# Tuning a nanobody against a bacterial DUF4365 protein

The target was a bacterial DUF4365 domain-containing protein, or possibly a single domain of it. Its site was mostly helical, mixing hydrophobic side chains with several arginines.

Target sequence: MDAIRLREASRRDYRDPVPFLRRLRVIEHRLLGEPVDPQVRSLRTNKLKEWREARLGALFCHGMSERTGRKVFLSKGEFEDADFVGTWCDGDVQHFAPVQIKELVPEERNAQITLDTLVQGLSMYSGRKDLTVLIHLNRRTHFEPESLVLPPQLPIAALWILACTDSAQSEWAIWGNFLEQAEGTRFAYPT

Starting nanobody (VHH): QVQLVESGGGLVQAGGSLRLSCAASGSTFGIVTMGWYRQAPGKQRELVAAIFVDDGTKYADSVKGRFTISRGNAKNTVYLQMNSLSVEDTAVYYCAAAGLSGLWGVSDESEYDYWGQGTQVTVSS

Computed backbone of the complex, before any changes:
Amino acid sequence: MDAIRLREASRRDYRDPVPFLRRLRVIEHRLLGEPVDPQVRSLRTNKLKEWREARLGALFCHGMSERTGRKVFLSKGEFEDADFVGTWCDGDVQHFAPVQIKELVPEERNAQITLDTLVQGLSMYSGRKDLTVLIHLNRRTHFEPESLVLPPQLPIAALWILACTDSAQSEWAIWGNFLEQAEGTRFAYPT
Amino acid sequence: QVQLVESGGGLVQAGGSLRLSCAASGSTFGIVTMGWYRQAPGKQRELVAAIFVDDGTKYADSVKGRFTISRGNAKNTVYLQMNSLSVEDTAVYYCAAAGLSGLWGVSDESEYDYWGQGTQVTVSS
């Protein structure tokens, strides 16, 4: 990341994912008792898209905090072609990671897209050595991380997968980095 | 669509107490944060206290230990209990509320979507 882009990233408003996730869960539970449009309940209206992405970004950053023992903060909203920017400190060095979110939608919404086709499509990127791609695996299919087949020479910095592992959406997992030796980390939704 | 109505302001002697109330009406189920701002003559409006939907609170340093924000049981009502008042607390006090933008936090008054008309608090020496 060049000095101009690094300065832009450093000026963004970074927040702790945990208070945000807790507040969002309270609103989600409040809406369970209301007659609301299913699209609103699933955060799929145009007005709610950025909040759905903020939720996924916050879950990823929290999962990475649990995995690494280093607190990861995020700045929601687009940064170039990324959907959010994560930040953390390693000693005196602050790191910034632009992250782009992709979703493998439930099969009911699009059965023609598979995890393989989504991953193969990443080879269309051009020279994004600082970009992390996060795939939200939003399907109830069995996932074996070791069976994932990558295109040769993906032009990105990192590839991670995020999924919910229970029906109440209280248990989550991340797997990655698939460009290196991928490992899984399970974590609880913050309460 | 949300209306905020403050009450409880008035004249009080230094060292005294007041309790402000703010009632929200309209489409209130999406309100994530409610709070109090104040503005003294010739000063910028400043945060006093905020309460989040998870009952977390935030206070300005100048009021910590003296002021308490709380939520009522029914309706979207918020209270500000102000104790040990001094002349520096003289201001118009505004209730404010935020929808989904309040999920991220309340570091800036631009994050609040709805504002009341204000209630005067005057502390005499």
């Amino acid at each position: 990341m060049d000095a101009i882009r690094l300065r832009e990233a450093s000026r963004r408003d970074y927040r702790d994912p945990v208070p945000f996730l807790r507040r969002l869960r309270v609103i989600e539970h409040r809406l369970l008792g209301e007659p609301v449009d299913p699209q609103v309940r699933s955060l799929r209206t145009n007005k709610l898209k950025e909040w759905r992405e903020a939720r996924l970004g916050a879950l990823f950053c929290h999962g990475m905090s649990e995995r690494t023992g280093r607190k990861v903060f995020l700045s929601k909203g687009e940064f170039e072609d990324a959907d959010f920017v994560g930040t953390w400190c390693d000693g005196d060095v602050q790191h910034f990671a632009p992250v782009q979110i992709k979703e493998l939608v439930p099969e009911e919404r699009n059965a023609q897209i598979t995890l393989d086709t989504l991953v193969q499509g990443l080879s269309m990127y051009s020279g994004r050595k600082d970009l992390t791609v996060l795939i939200h695996l939003n399907r109830r299919t069995h996932f074996e991380p070791e069976s994932l087949v990558l295109p040769p020479q993906l032009p990105i910095a990192a590839l991670w997968i995020l999924a919910c592992t229970d029906s109440a959406q209280s248990e989550w997992a991340i797997w990655g980095n698939f460009l290196e030796q991928a490992e899984g980390t399970r974590f609880a939704y913050p309460t | 669509q949300v209306q905020l109505v403050e009450s409880g302001g008035g004249l009080v002697q230094a060292g005294g107490s007041l309790r402000l109330s703010c009632a929200a009406s309209g489409s209130t189920f999406g309100i994530v944060t409610m709070g109090w701002y104040r503005q003294a003559p010739g000063k910028q409006r400043e945060l006093v206290a905020a309460i989040f939907v998870d009952d977390g609170t935030k206070y300005a340093d100048s009021v910590k230990g003296r002021f308490t924000i709380s939520r009522g049981n029914a309706k979207n009502t918020v209270y500000l209990q102000m104790n040990s008042l001094s002349v520096e607390d003289t201001a118009v006090y505004y209730c404010a509320a935020a929808g989904l933008s309040g999920l991220w936090g309340v570091s800036d008054e631009s994050e609040y979507d709805y504002w009341g008309q204000g209630t005067q608090v005057t502390v005499s020496s």

Numbering is sequential along each chain, with no antibody scheme applied. All structures and effects on binding described here were computed, not measured.

In the starting model, the binder's CDR1 lay against target I27, R30 and L31, CDR2 met R23 and V26, and CDR3 covered the area around R15, F20 and W51. Each step made two mutations in the incumbent, meaning the best design up to that point.

## Step 1: V53F and W104F

V53 in CDR2 rested against target R23 and V26. W104 in CDR3 contacted target R15, F20, L74, S75 and K76, with a backbone hydrogen bond to R15. Making both phenylalanine was predicted to be very harmful.

The variant could not be placed reliably. A smaller ring at 104 may have left space unfilled, but neither mutation was tested alone.

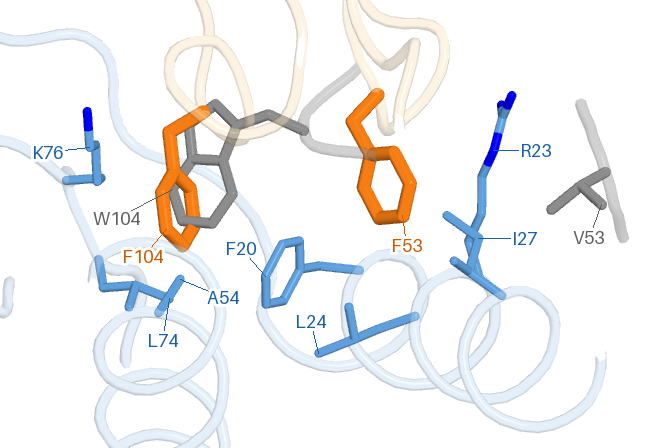
W104F and V53F near target F20, R23, I27 and L74, with old side chains in gray, new ones in orange and target residues in blue. These views use one predicted model apiece and draw its polar contacts as dashes; the text counts only contacts that most of the models share.

## Step 2: D54Q and W104Q

Glutamine replaced both CDR2's D54, which lay against target R23, and the broadly contacting W104. The prediction was that this pair was severely harmful.

No dependable binding mode emerged. Losing a large aromatic surface, a negative charge beside an arginine, or both could account for that.

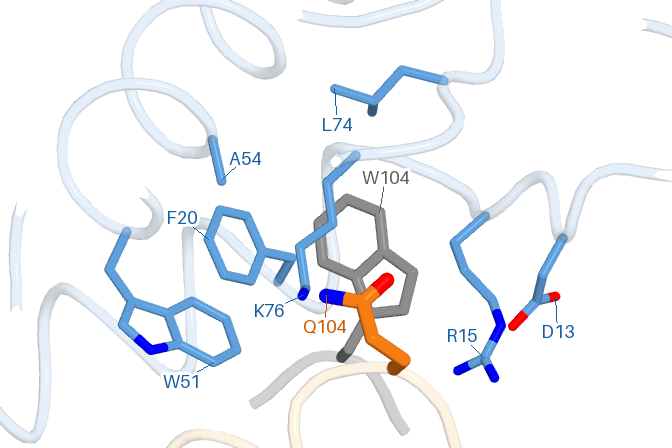
W104Q, with the variant laid onto the earlier design's pose, among target R15, F20, W51, L74 and K76.

## Step 3: F52S and G102I

F52 in CDR2 leaned on target R23, which G102 in CDR3 only grazed. Shrinking the first to serine and enlarging the second to isoleucine was predicted to be highly harmful.

The modelled complex was too uncertain to read. Serine presumably gave up the ring's contact with arginine, while isoleucine may have restricted a loop that relied on glycine's flexibility.

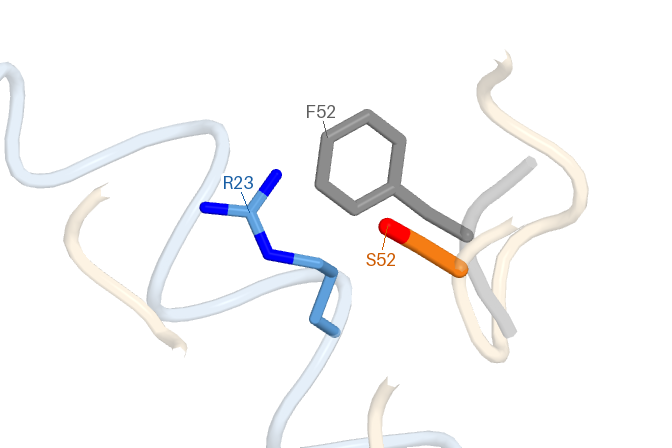
F52S beside target R23.

## Step 4: F29Y and V53E

CDR1's F29, which touched target L31 and had a backbone hydrogen bond to R30, became tyrosine. V53, against target R23 and V26, became glutamate. Together they were predicted to be very harmful, leaving the starting design as the incumbent.

There was no trustworthy placement to inspect. A charge beside hydrophobic target V26 could have been costly, though tyrosine's hydroxyl could not be excluded as the cause.

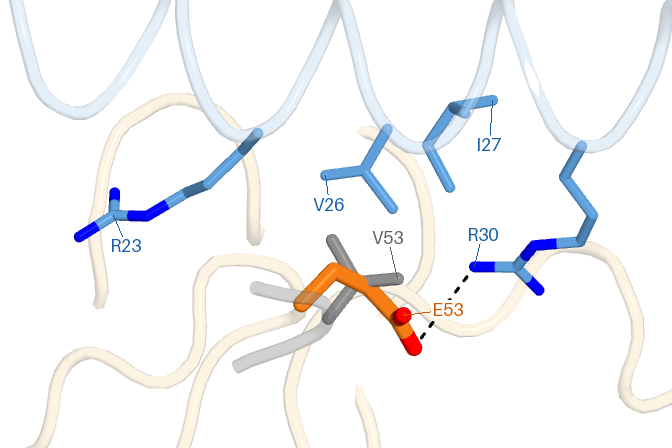
V53E among target R23, V26, I27 and R30.

## Step 5: F29K and G30L

Within CDR1, lysine replaced F29, the neighbour of target R30 and L31, and leucine replaced G30, which had no consistent contact. This combination was predicted to be helpful, and both mutations were carried forward.

K29 formed a salt bridge with target E34, while L30 took over the contact with target L31. Binder S107 lost its hydrogen bond to target R15. The pair probably worked by adding a charge match while preserving hydrophobic contact.

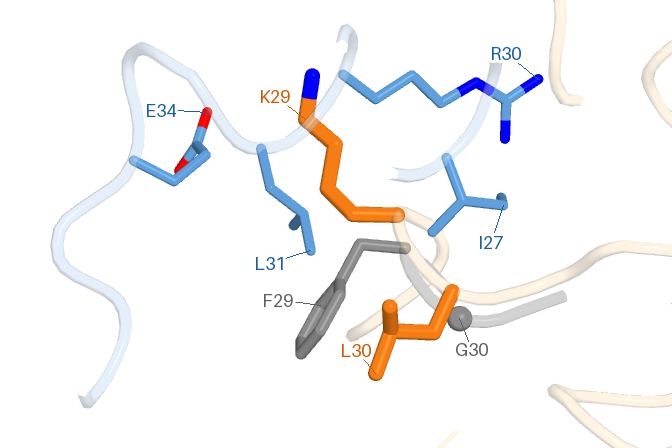
F29K and G30L with target I27, R30, L31 and E34.

## Step 6: L30D and G105D

Aspartate went in for the new L30, against target L31, and for CDR3's G105, which brushed target R15 and R23. Relative to the new incumbent, the change was predicted to be strongly harmful.

D30 only skimmed target I27, and D105 scarcely reached target R15. Binder I31 also lost its backbone hydrogen bond to target R30. Trading a hydrophobic contact for a charge plausibly loosened CDR1.

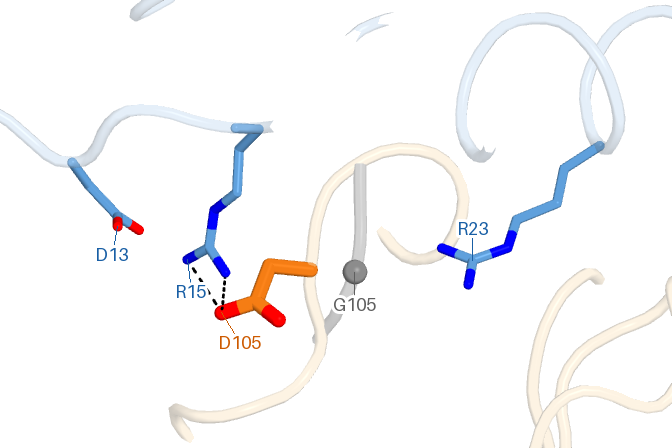
G105D near target D13, R15 and R23.

## Step 7: V53F and L103Y

V53, next to target R23 and V26, became phenylalanine. Tyrosine replaced CDR3's L103, which nestled among target F20, R23, L24 and W51 and had a backbone hydrogen bond to R23. The pair was predicted to be harmless, about level with the incumbent, and was not kept.

The binder shifted. F53 now met target F20, R23, I27 and W51, much of L103's old territory, while Y103 moved to target R15 and F20. Binder V32, F52 and D54 gained contacts with target W51, R15 and P19, respectively, but CDR1 lost contacts with target R23, R30 and L31. Gains and losses apparently cancelled.

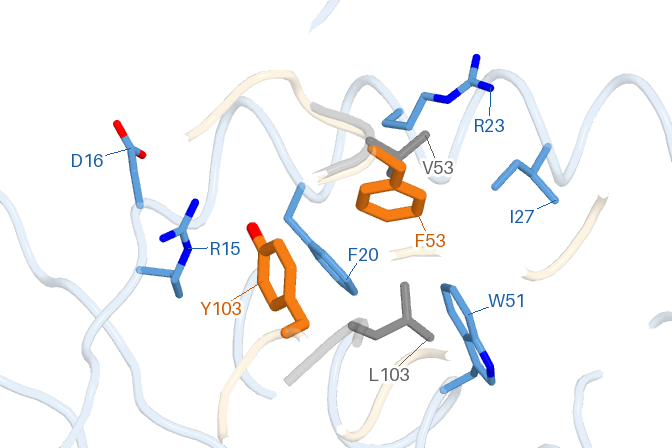
L103Y and V53F, with the old binder laid onto the new pose, near target R15, F20, R23, I27 and W51.

## Step 8: G102D and S107Q

In CDR3, G102 lightly touched target R23 and S107 lightly touched target R15. Substituting aspartate and glutamine, respectively, was predicted to be very harmful.

D102 still hardly engaged R23, although Q107 settled against R15. Binder L100 gained contact with target I27, and binder V32 lost contact with target R23. These changes did not explain so large a drop; the loop may have needed glycine at 102.

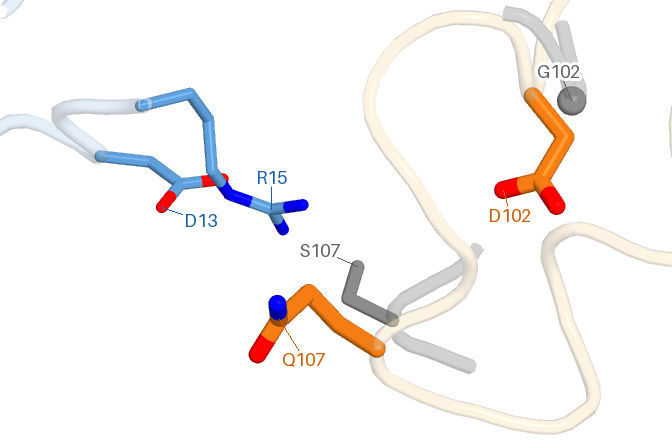
S107Q and G102D with target D13 and R15.

## Step 9: D54N and L103V

D54, which formed a salt bridge with target R23 in this incumbent, became asparagine. L103, among target F20, R23, L24 and W51, became valine. These mutations were predicted to be severely harmful.

The binder's position was left unresolved. Likely costs were the missing charge at 54 and valine's shorter reach into the hydrophobic patch, a reminder that similar residues are not necessarily interchangeable.

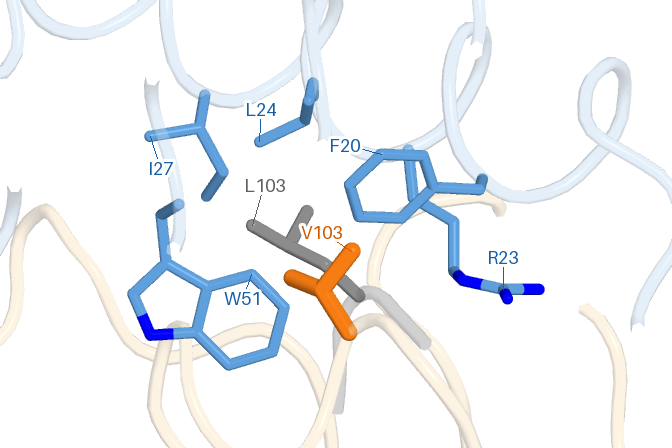
L103V among target F20, R23, L24, I27 and W51.

## Step 10: V53L and D54E

Two CDR2 residues each grew by one carbon: V53, against target R23 and V26, and D54, paired with R23. The result was predicted to be harmful, though less so than the preceding step.

L53 touched target V26 and I27 but no longer R23, while E54 retained the salt bridge. The longer side chains perhaps fitted less neatly around the arginine.

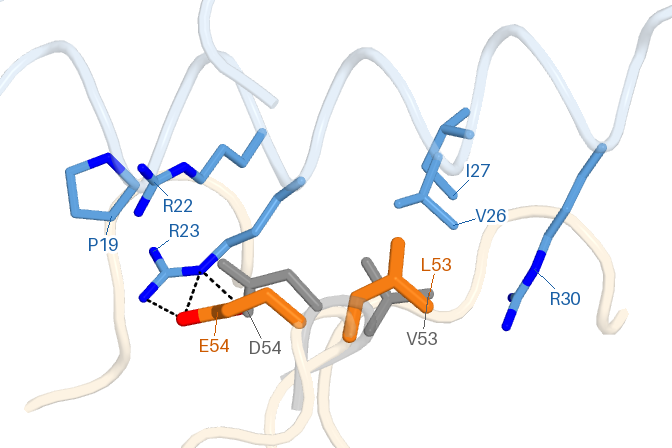
V53L and D54E near target R22, R23, V26 and I27.

## Step 11: T28I and G105D

CDR1's T28, in marginal contact with target R30, became isoleucine. G105, at the fringe of target R15 and R23, became aspartate. Predicted to be helpful, the pair joined F29K and G30L in the incumbent.

I28 remained peripheral, while D105 made a backbone hydrogen bond to target R15. Binder W104 gave up its own bond to R15 and its contact with target S75, but both it and G102 gained backbone hydrogen bonds to target R23. Binder E111 formed a salt bridge with target K76.

A resettled CDR3 seemed the likely benefit, although neither mutation was isolated. G105D had also appeared in step 6, which pointed suspicion there toward L30D.

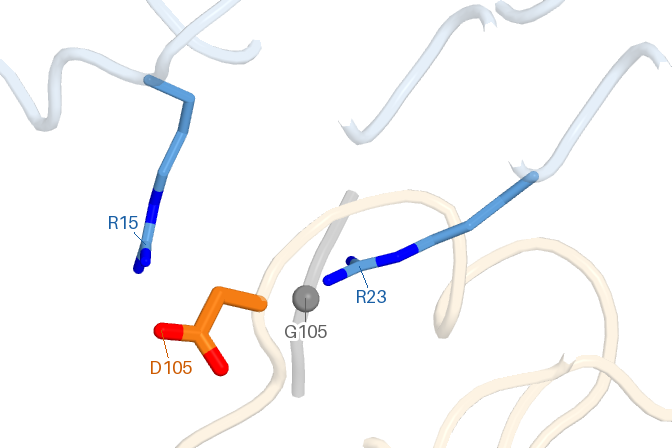
G105D beside target R15 and R23.

## Step 12: L100M and S101K

In CDR3, L100 lay against target W51 and S101 just reached it. Changing them to methionine and lysine was predicted to be helpful, and this variant became the incumbent.

M100 contacted target L48 as well as W51, and K101 also rested on W51. Flexible methionine may have followed the hydrophobic surface better, while lysine's long hydrocarbon stem could cover more of the ring.

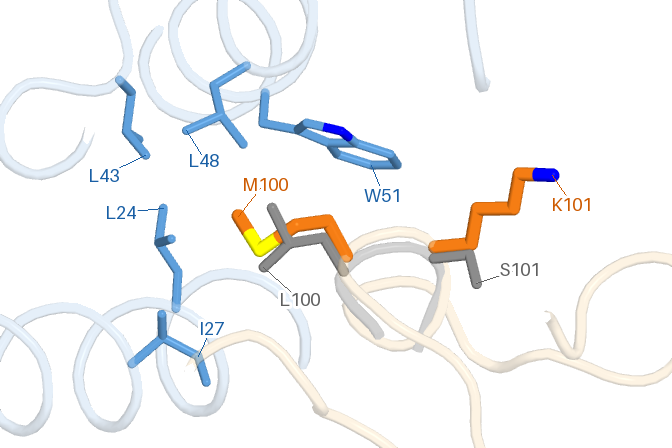
L100M and S101K with target L24, I27, L43, L48 and W51.

## Step 13: I31L and W104M

Leucine replaced CDR1's I31, which had a backbone hydrogen bond to target R30. Methionine replaced W104, by now surrounded by target R15, F20, W51, A54, L74 and K76. The computed effect was very harmful.

L31 of the binder kept its bond. M104 lacked tryptophan's contacts with A54 and L74 and its bond to target R23. Binder K101 also lost target W51, and E111 lost its salt bridge. Methionine probably could not fill the space of the broad indole ring.

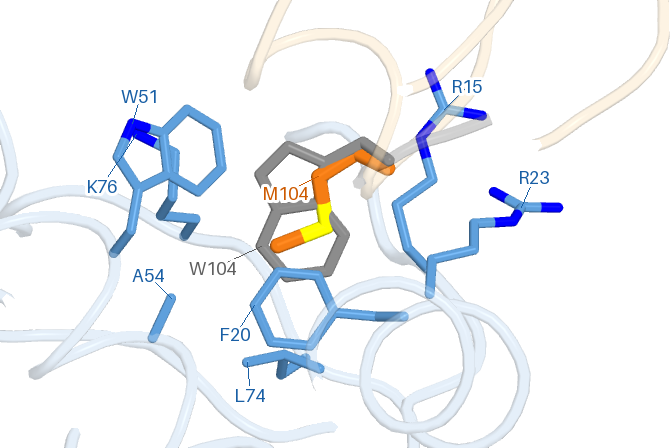
W104M among target R15, F20, W51, A54, L74 and K76.

## Step 14: K29F and V53F

K29 now contacted target L31, E34 and V36, with a backbone hydrogen bond to R30, and V53 still met target R23 and V26. Phenylalanine at both positions was predicted to be highly harmful.

No reliable arrangement was found. Restoring F29 removed a positive charge near E34, and the shift that accommodated F53 in step 7 may have been unavailable here.

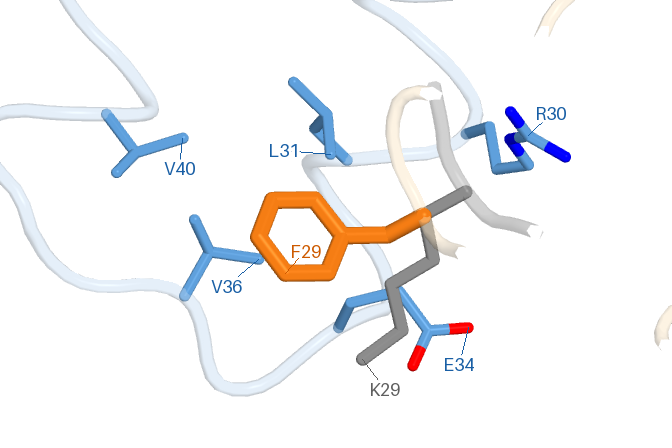
K29F near target R30, L31, E34 and V36.

## Step 15: K101D and V106K

In CDR3, K101, resting on target W51, became aspartate, and V106, without a stable target contact, became lysine. This pair was predicted to be strongly harmful.

D101 sat close to the similarly charged target E50, while K106 merely grazed target D13 and R15. Target R23 lost its contact with binder V32 and its backbone hydrogen bonds with G102 and L103. Charge repulsion may have displaced the loop.

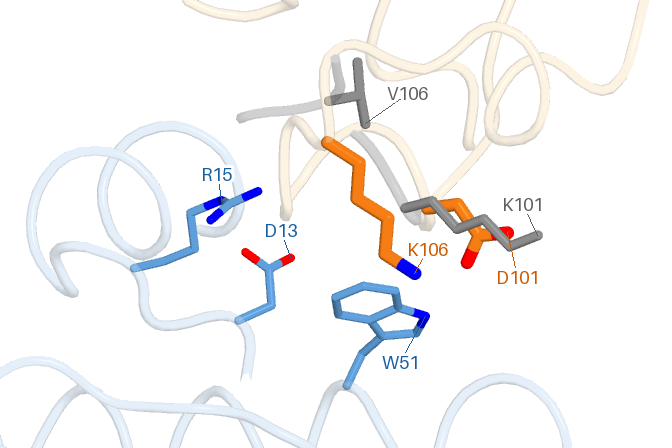
K101D and V106K with target D13, R15 and W51.

## Step 16: F52W and L103Y

Tryptophan replaced F52 beside target R23, and tyrosine replaced L103 among target F20, R23, L24 and W51. The two enlargements were predicted to be very harmful.

W52 still touched R23, but Y103 lost L24 and the backbone bond to R23. Binder K29 and G102 also lost backbone hydrogen bonds, and V32 parted from target R23. Crowding around that arginine was a plausible cause.

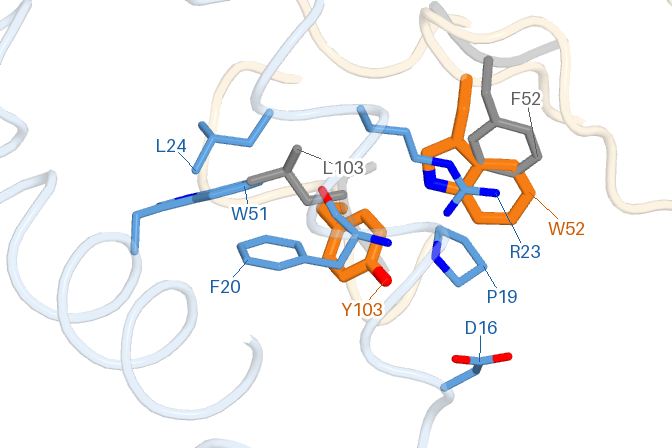
L103Y and F52W near target F20, R23, L24 and W51.

## The resulting design and what the predictions favor

The best design came from step 12 and carried T28I, F29K, G30L, L100M, S101K and G105D. Its interface was confidently modelled, and its predicted binding was far better than the start's.

Final sequence: QVQLVESGGGLVQAGGSLRLSCAASGSIKLIVTMGWYRQAPGKQRELVAAIFVDDGTKYADSVKGRFTISRGNAKNTVYLQMNSLSVEDTAVYYCAAAGMKGLWDVSDESEYDYWGQGTQVTVSS

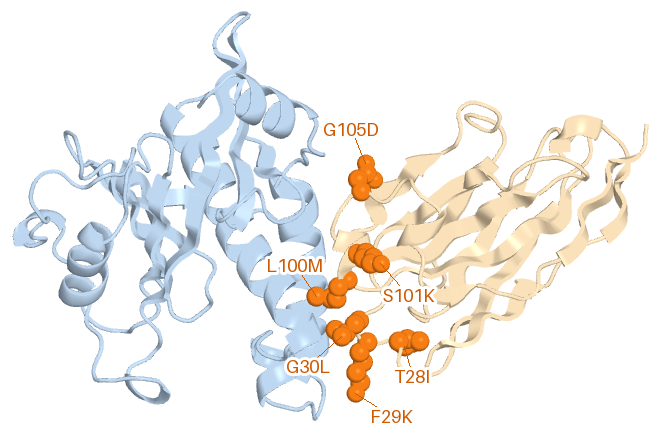
The whole final complex, with the target in pale blue, the binder in pale orange and side chains that differ from the start as orange spheres.

Because mutations came in pairs, preferences at single positions remain inferences. The predictions favor a CDR3 core of leucine at 103 and tryptophan at 104, covering the patch around target F20 and W51. They also favor enclosing target R23 with binder V32, F52, V53 and a negatively charged D54, supported by backbone hydrogen bonds from positions 102 to 104.

Around that core, they favor leucine at 30 against target L31, lysine at 29 near target E34, and long, flexible residues at 100 and 101 over target W51. Binder I28, K29 and I31 hold target R30 through backbone hydrogen bonds, while D105 and E111 engage target R15 and K76.

The predictions argue against shrinking binder F52, L103 or W104, replacing G102, or putting acidic residues at 30, 53 or 101. Extra bulk around target R23 is also best avoided: at most it broke even, and then with a shifted binder.